The target is a bacterial mRNA interferase, a type of enzyme that cuts messenger RNA. Its site combines strands, loops and a short helical stretch, and the binder is a nanobody.

Target sequence: MAEIEIWRGDIVLVDLSGALGGEKKNDASIGARPCVVVQNDGGNRASPLTIVAPLNDAKQYKGYPTQVQVTPQDGVQKDCIVDCGHLRNIDRDARIQKWLGRLSAAAMTRVNEALKASLGL

Starting nanobody: QVQLVESGGGSVQAGGSLRLSCAASGKTDDIFKMGWFRQAPGKEREGVAALLTQSGRTYYADSVKGRFTVSLDNAKNTVYLQMNSLKPEDTALYYCAAWAITGFDGDLVKIYIYWGQGTQVTVSA

Structure prediction before any mutation:
């Protein structure tokens, strides 16, 4: 079985429930979020960990330089925000549930600027 | 909507094998994870095994590793649980579960868990 390779700019469904399985009750639908992979691909090949930025509802836009507005033309299912202010370090094999798509190059250029803002670079 | 129909339960002596099947029908394209839970009398329901439908990656409870194998036939939308080296403590009602993306809304992704009716597995000493 070949492992699914993840690449920077991929949109993935990530289980954020704390790795306990999240099936404590019949309502285990909470905790999985779509995220954009932002870790460099050298790291994505060499490490079981990756870094993701979650997608948030478009209504959460506050104008922060760490927020990137994206639309379906960018590869998402609806207008939303890439939240580069709340980066997550995750175990790929334990947390990534499904590949959902890939963010456009144009959107990733804007994500790069938001990441610089988030990290003080 | 998704319907799950389990089969393959029954009685077997310790050391024996059983194969459970769970056929999914309806709107199955959005299922991204399928798995098996079990519940013995007086105990909480526990996860047994699960499989991600896209990658094929599998997960097992420690108590069944090396003895149980979960697999998926994508063409039939059917998940299987091969149970080998069965022990009396494996006696339980076994449930199939399927996780599906049911929409995109304020949380961007809505996930629902569908459950089967359960199939009884009884392992005698």
């Amino acid at each position: 079985m070949a492992e699914i390779e993840i690449w920077r700019g991929d949109i993935v469904l990530v289980d954020l429930s704390g790795a306990l399985g999240g099936e404590k009750k019949n309502d285990a639908s909470i905790g999985a979020r779509p995220c954009v992979v932002v870790q460099n691909d050298g790291g994505n090949r060499a490490s079981p960990l990756t870094i993701v930025a979650p997608l948030n509802d478009a209504k959460q836009y506050k104008g922060y330089p760490t927020q990137v507005q994206v639309t379906p033309q960018d590869g998402v299912q609806k207008d939303c925000i890439v939240d580069c202010g709340h980066l997550r370090n995750i175990d790929r094999d334990a947390r990534i549930q499904k590949w959902l798509g890939r963010l456009s190059a144009a959107a990733m250029t804007r994500v790069n600027e938001a990441l610089k803002a988030s990290l003080g670079l | 909507q998704v319907q799950l129909v389990e089969s393959g339960g029954g009685s077997v002596q310790a050391g024996g094998s059983l194969r459970l099947s769970c056929a999914a029908s309806g709107k199955t394209d959005d299922i991204f994870k399928m798995g098996w839970f079990r519940q013995a009398p007086g105990k909480e329901r526990e996860g047994v095994a699960a499989l991600l439908t896209q990658s094929g990656r599998t997960y097992y409870a420690d108590s069944v590793k090396g003895r149980f194998t979960v697999s998926l036939d994508n063409a039939k939308n059917t998940v299987y649980l091969q149970m080998n080296s069965l022990k009396p403590e494996d006696t339980a009602l076994y449930y199939c579960a399927a996780w599906a993306i049911t929409g995109f809304d304020g949380d961007l992704v809505k996930i629902y868990i569908y459950w089967g009716q359960g199939t009884q597995v009884t392992v005698s000493a």

Every structure and outcome here comes from computation, and none has been measured. Numbering runs sequentially along each chain rather than by an antibody scheme. Each candidate makes one substitution in the parent sequence, meaning the best design so far.

## Candidate 1: F32L

Q: Binder F32, in CDR1, rests against target L13, Q97 and K98. Does F32L compromise binding?

A: Yes, severely, in the prediction. No reliable complex emerges, which suggests that leucine cannot fill the space of the aromatic ring. F32 stays.

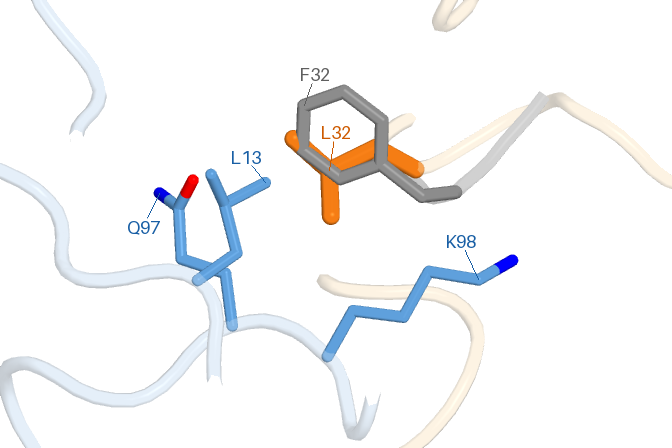
F32L beside target L13, Q97 and K98, with the old side chain gray, the new one orange and target residues blue. Here and below, any dashes link polar atoms that lie close in one sampled model; some don't hold up in repeat predictions, and the text doesn't count them.

## Candidate 2: F104L

Q: Binder F104, in CDR3, leans on target Q77. How does F104L fare against the parent sequence?

A: About equally, as modelled. Leucine only grazes target Q77 and K78, but gains elsewhere, including a salt bridge from binder K33 to target D15, may compensate. F104 stays.

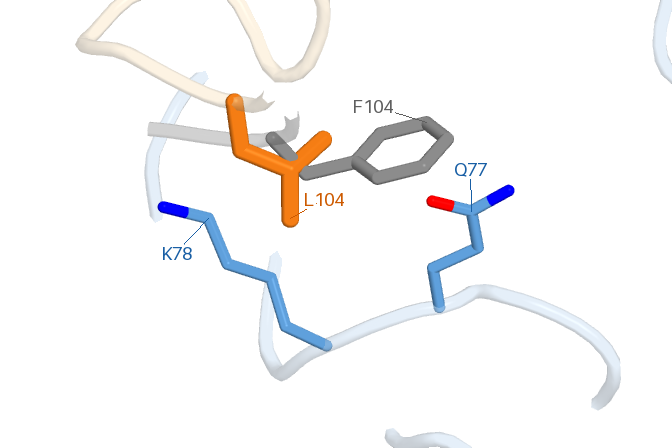
F104L with target Q77 and K78.

## Candidate 3: L108Y

Q: Binder L108, in CDR3, has no consistent target partner. Is L108Y positive, negative or null for affinity?

A: Null, by prediction. Tyrosine meets target G31 and R33, and binder D107 gains hydrogen bonds to target Q60 and the D57 backbone. These additions bring no evident benefit, so L108 remains.

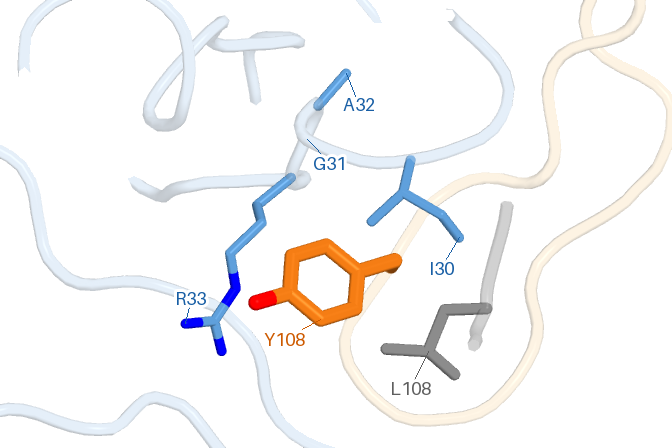
L108Y near target I30 through R33, with the old binder laid onto the new pose.

## Candidate 4: L52N

Q: Binder L52, in CDR2, lies against target Q97. Should L52N go forward?

A: No; it is predicted to undermine binding. Asparagine hydrogen-bonds to the Q97 backbone, but binder Y59 loses its bond to the backbone of target D93. A polar contact seems a poor exchange for leucine's nonpolar fit.

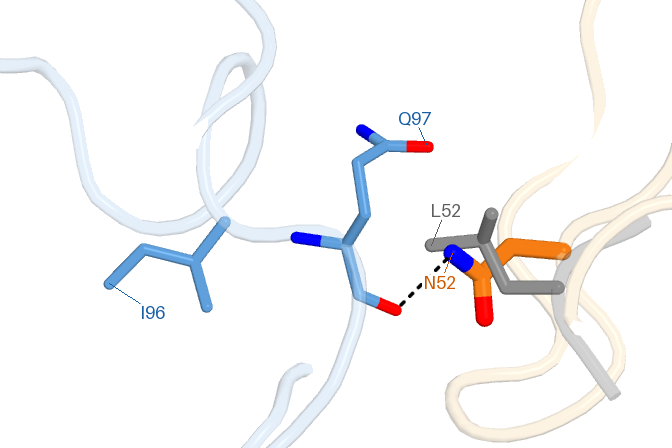
L52N with target I96 and Q97.

## Candidate 5: G56N

Q: Binder G56, in CDR2, just brushes target M1. Does G56N compromise binding?

A: No, predicted binding is intact. Asparagine makes similarly faint contact with target A2, so it probably contributes little. The parent sequence keeps glycine.

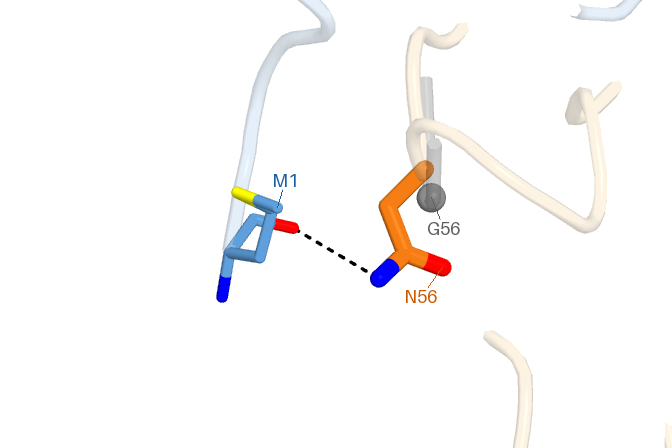
G56N near target M1.

## Candidate 6: K33G

Q: Binder K33, in CDR1, forms a salt bridge with target E23. How does K33G compare with the parent sequence?

A: It fares far worse in the prediction and is dropped. No dependable binding arrangement appears, plausibly because glycine gives up both reach and positive charge.

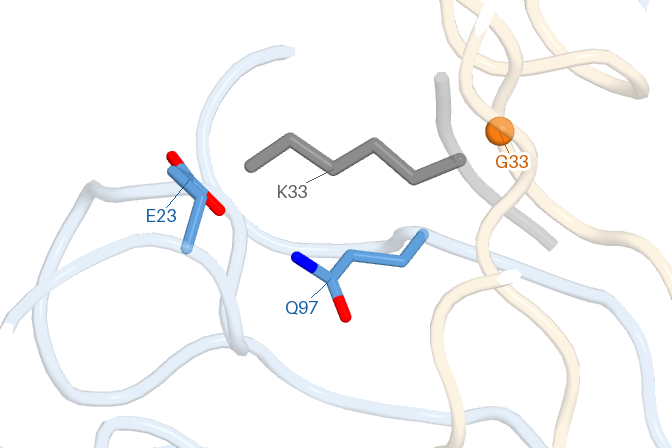
K33G with target E23 and Q97.

## Candidate 7: L108S

Q: Binder L108 lacks a lasting target contact. How would you rate L108S for affinity?

A: Most likely null, as computed. Serine skims target P34 and the binder shifts, bringing its F104 against target P34 and L100. With serine and tyrosine both tolerated, this position looks permissive. Leucine stays.

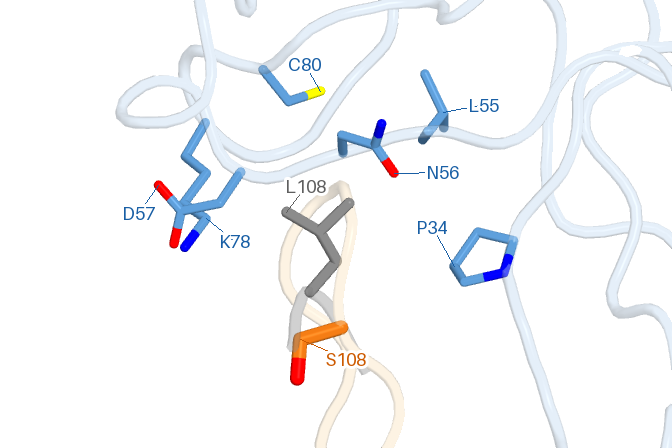
L108S with target P34, L55, N56, D57, K78 and C80.

## Candidate 8: I111T

Q: Binder I111, in CDR3, lightly contacts target A32. Should I111T enter affinity maturation?

A: It is optional, since predicted binding is about unchanged, and it is left out. Threonine grazes target I30 and A32. Its compact, branched shape probably fits much as isoleucine does.

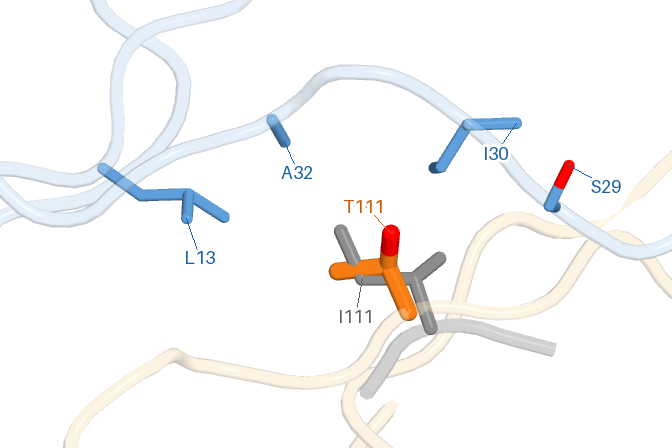
I111T with target L13, S29, I30 and A32.

## Candidate 9: L52G

Q: Binder L52 sits against target Q97. Does L52G compromise binding?

A: Yes, the predicted loss is large, and leucine stays. The nanobody finds no convincing placement. Removing the side chain may leave a gap and loosen CDR2.

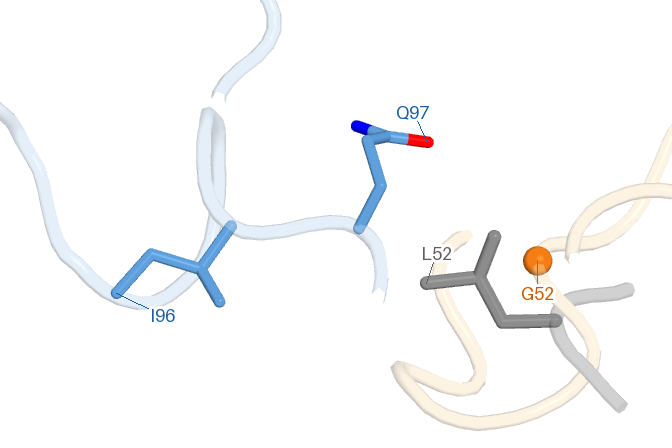
L52G with target I96 and Q97.

## Candidate 10: I111W

Q: Binder I111 only skims target A32. How does I111W fare against the parent sequence?

A: Far worse, as modelled, so it is discarded. No trustworthy complex forms. Given that threonine is tolerated, tryptophan is probably too bulky: light contact need not mean spare room.

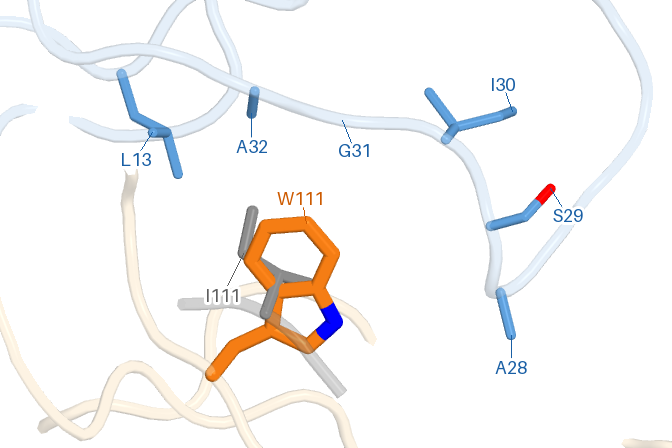
I111W with target L13 and A28 through A32.

## Candidate 11: K33R

Q: Binder K33 pairs with the negative charge of target E23. Is K33R positive, negative or null for affinity?

A: Positive, by prediction, and it joins the parent sequence. The binder repositions, arginine hydrogen-bonds to target Q97 in place of the salt bridge, and binder W99 meets target I30. Arginine's longer reach and broad hydrogen-bonding tip may allow this arrangement.

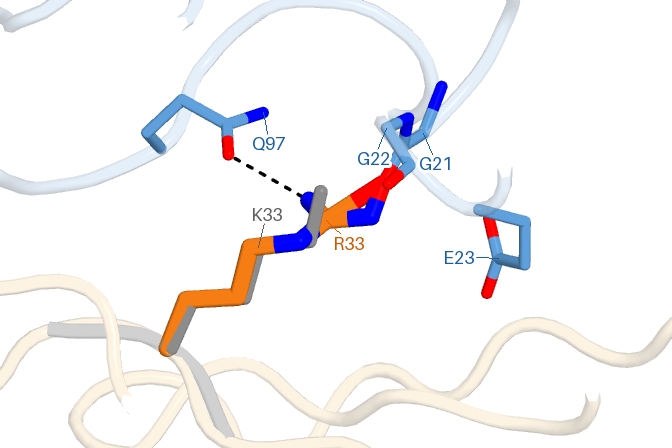
K33R with target G21, G22, E23 and Q97.

## Candidate 12: L52K

Q: Binder L52 still rests on target Q97. Should L52K go forward?

A: No; it is expected to weaken binding greatly. Lysine hydrogen-bonds to the target backbone at D93, A94 and I96, but binder R33 loses its bond to target Q97, and binder Y59 trades target D93 for A94. Disturbing these neighbors and partly burying a charge may outweigh the gains.

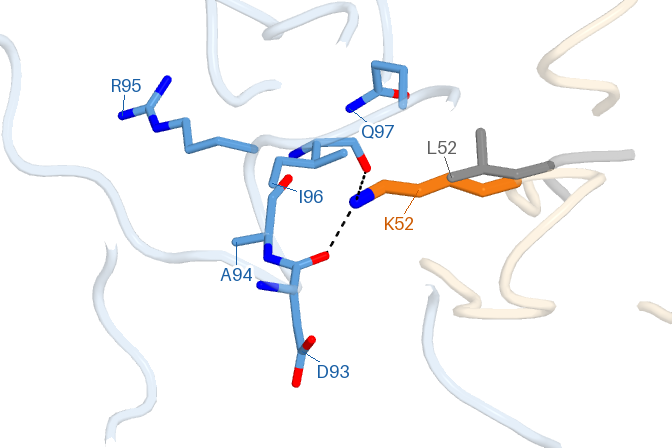
L52K with target D93 through Q97.

## Candidate 13: L52Y

Q: Does L52Y, replacing the binder leucine that contacts target Q97, compromise binding?

A: Yes, heavily, according to the prediction, and leucine stays. No credible docking emerges, perhaps because the ring is too large. Together, the variants here point to a need for a medium-sized nonpolar side chain.

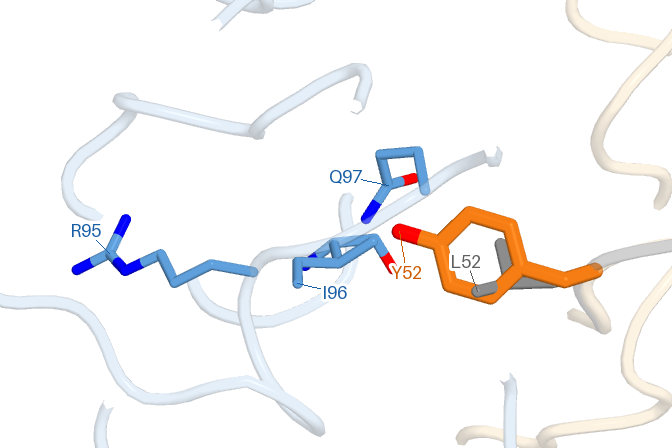
L52Y laid onto the earlier design's pose, with target R95, I96 and Q97.

## Candidate 14: S55L

Q: Binder S55, in CDR2, contacts target I4. How does S55L compare with the parent sequence?

A: It fares better in the prediction and is carried forward. Leucine keeps target I4 and also reaches I96, Q97 and K98, likely covering nonpolar surface that serine cannot span.

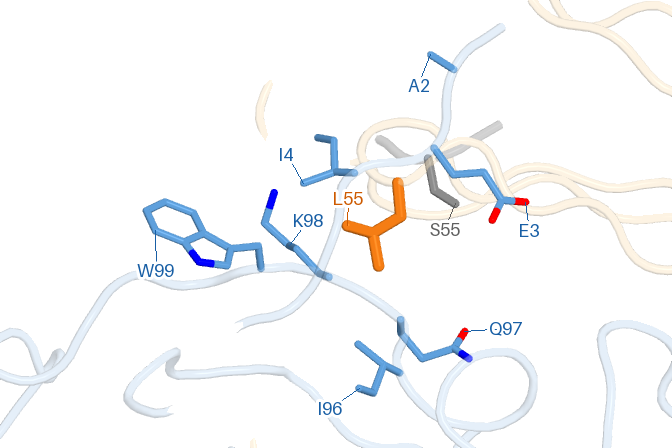
S55L with target A2 through I4 and I96 through W99.

## Candidate 15: R33S

Q: Binder R33 now lies against target I30 and hydrogen-bonds to Q97. How would you rate R33S for affinity?

A: Strongly negative, as computed, so arginine stays. Serine holds no stable contact, and the binder moves. Like glycine, it is probably too short, and it also lacks the charge.

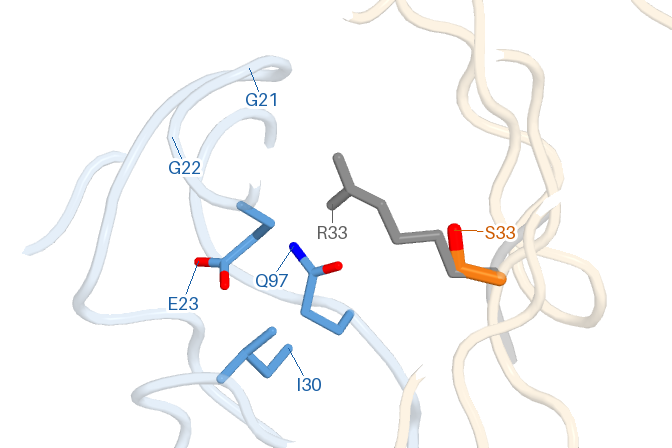
R33S with target G21, G22, E23, I30 and Q97.

## Candidate 16: D107F

Q: Binder D107, in CDR3, grazes target R33 and P34. Should D107F enter affinity maturation?

A: It is optional, with little predicted effect, and is not adopted. The binder shifts, and the ring settles against target P34, L55, N56, D57, K78 and C80. The contacts alone do not explain the lack of gain.

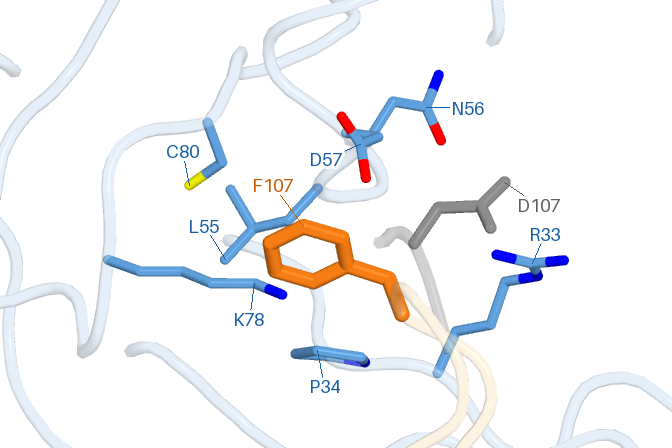
D107F with target R33, P34, L55, N56, D57, K78 and C80.

## Candidate 17: D30N

Q: Binder D30, in CDR1, makes no persistent target contact. Does D30N compromise binding?

A: No, modelled binding is intact. Asparagine also finds no regular partner, suggesting that this charge matters little. The parent sequence keeps D30.

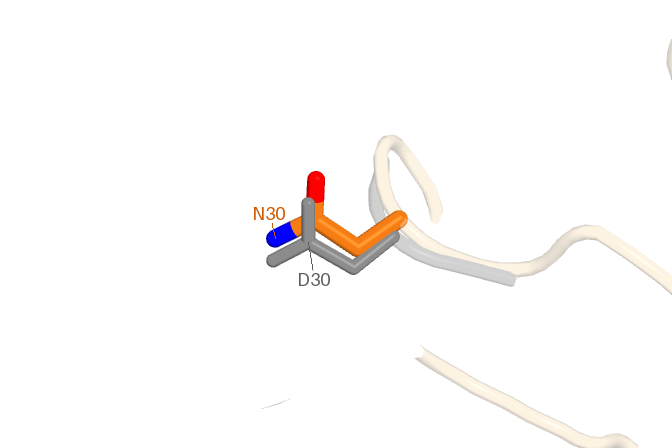
D30N, with no target residue close enough to draw.

## Candidate 18: D107Y

Q: Binder D107 has only glancing contact with target R33 and P34. How does D107Y fare against the parent sequence?

A: Better, by prediction, and it is kept. Tyrosine lies against target L55, N56, D57, K78 and C80 and hydrogen-bonds to D57. Binder L51, F104 and D105 also gain contacts with target M1, L100 and K78, respectively. Since phenylalanine brings no gain, the hydroxyl probably makes the difference.

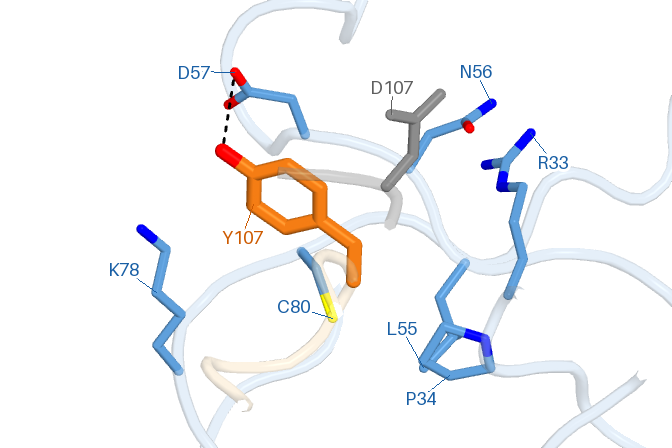
D107Y with target R33, P34, L55, N56, D57, K78 and C80.

## What this target wants

The best design carries K33R, S55L and D107Y. It is predicted to bind far better than the starting nanobody, with a confidently modelled interface.

Final sequence: QVQLVESGGGSVQAGGSLRLSCAASGKTDDIFRMGWFRQAPGKEREGVAALLTQLGRTYYADSVKGRFTVSLDNAKNTVYLQMNSLKPEDTALYYCAAWAITGFDGYLVKIYIYWGQGTQVTVSA

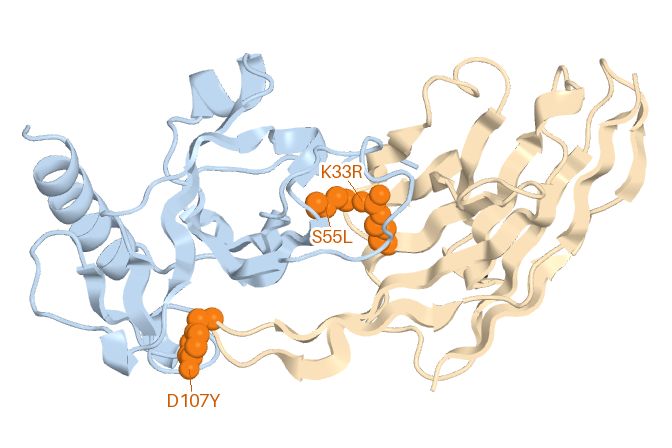
The whole final complex, with the target pale blue, the binder pale orange and the substituted side chains as orange spheres.

The predictions favor a close fit around target Q97. On the binder, that means an aromatic ring at 32, arginine at 33, and leucines at 52 and 55, the latter also spanning to target I4. In CDR3, they favor tyrosine at 107, pairing a broad ring with a hydrogen bond to target D57. Binder Q54 bonds to the target W99 backbone, and binder R57 and Y59 engage target D93, though no substitution tests these positions.

The predictions argue against shrinking binder positions 32 or 33, putting a tiny, polar, charged or bulky residue at 52, or placing tryptophan at 111. The substitutions tried at 30, 56, 104 and 108 make little difference. Added contacts alone do not ensure better predicted binding, so weigh each against the interactions it displaces.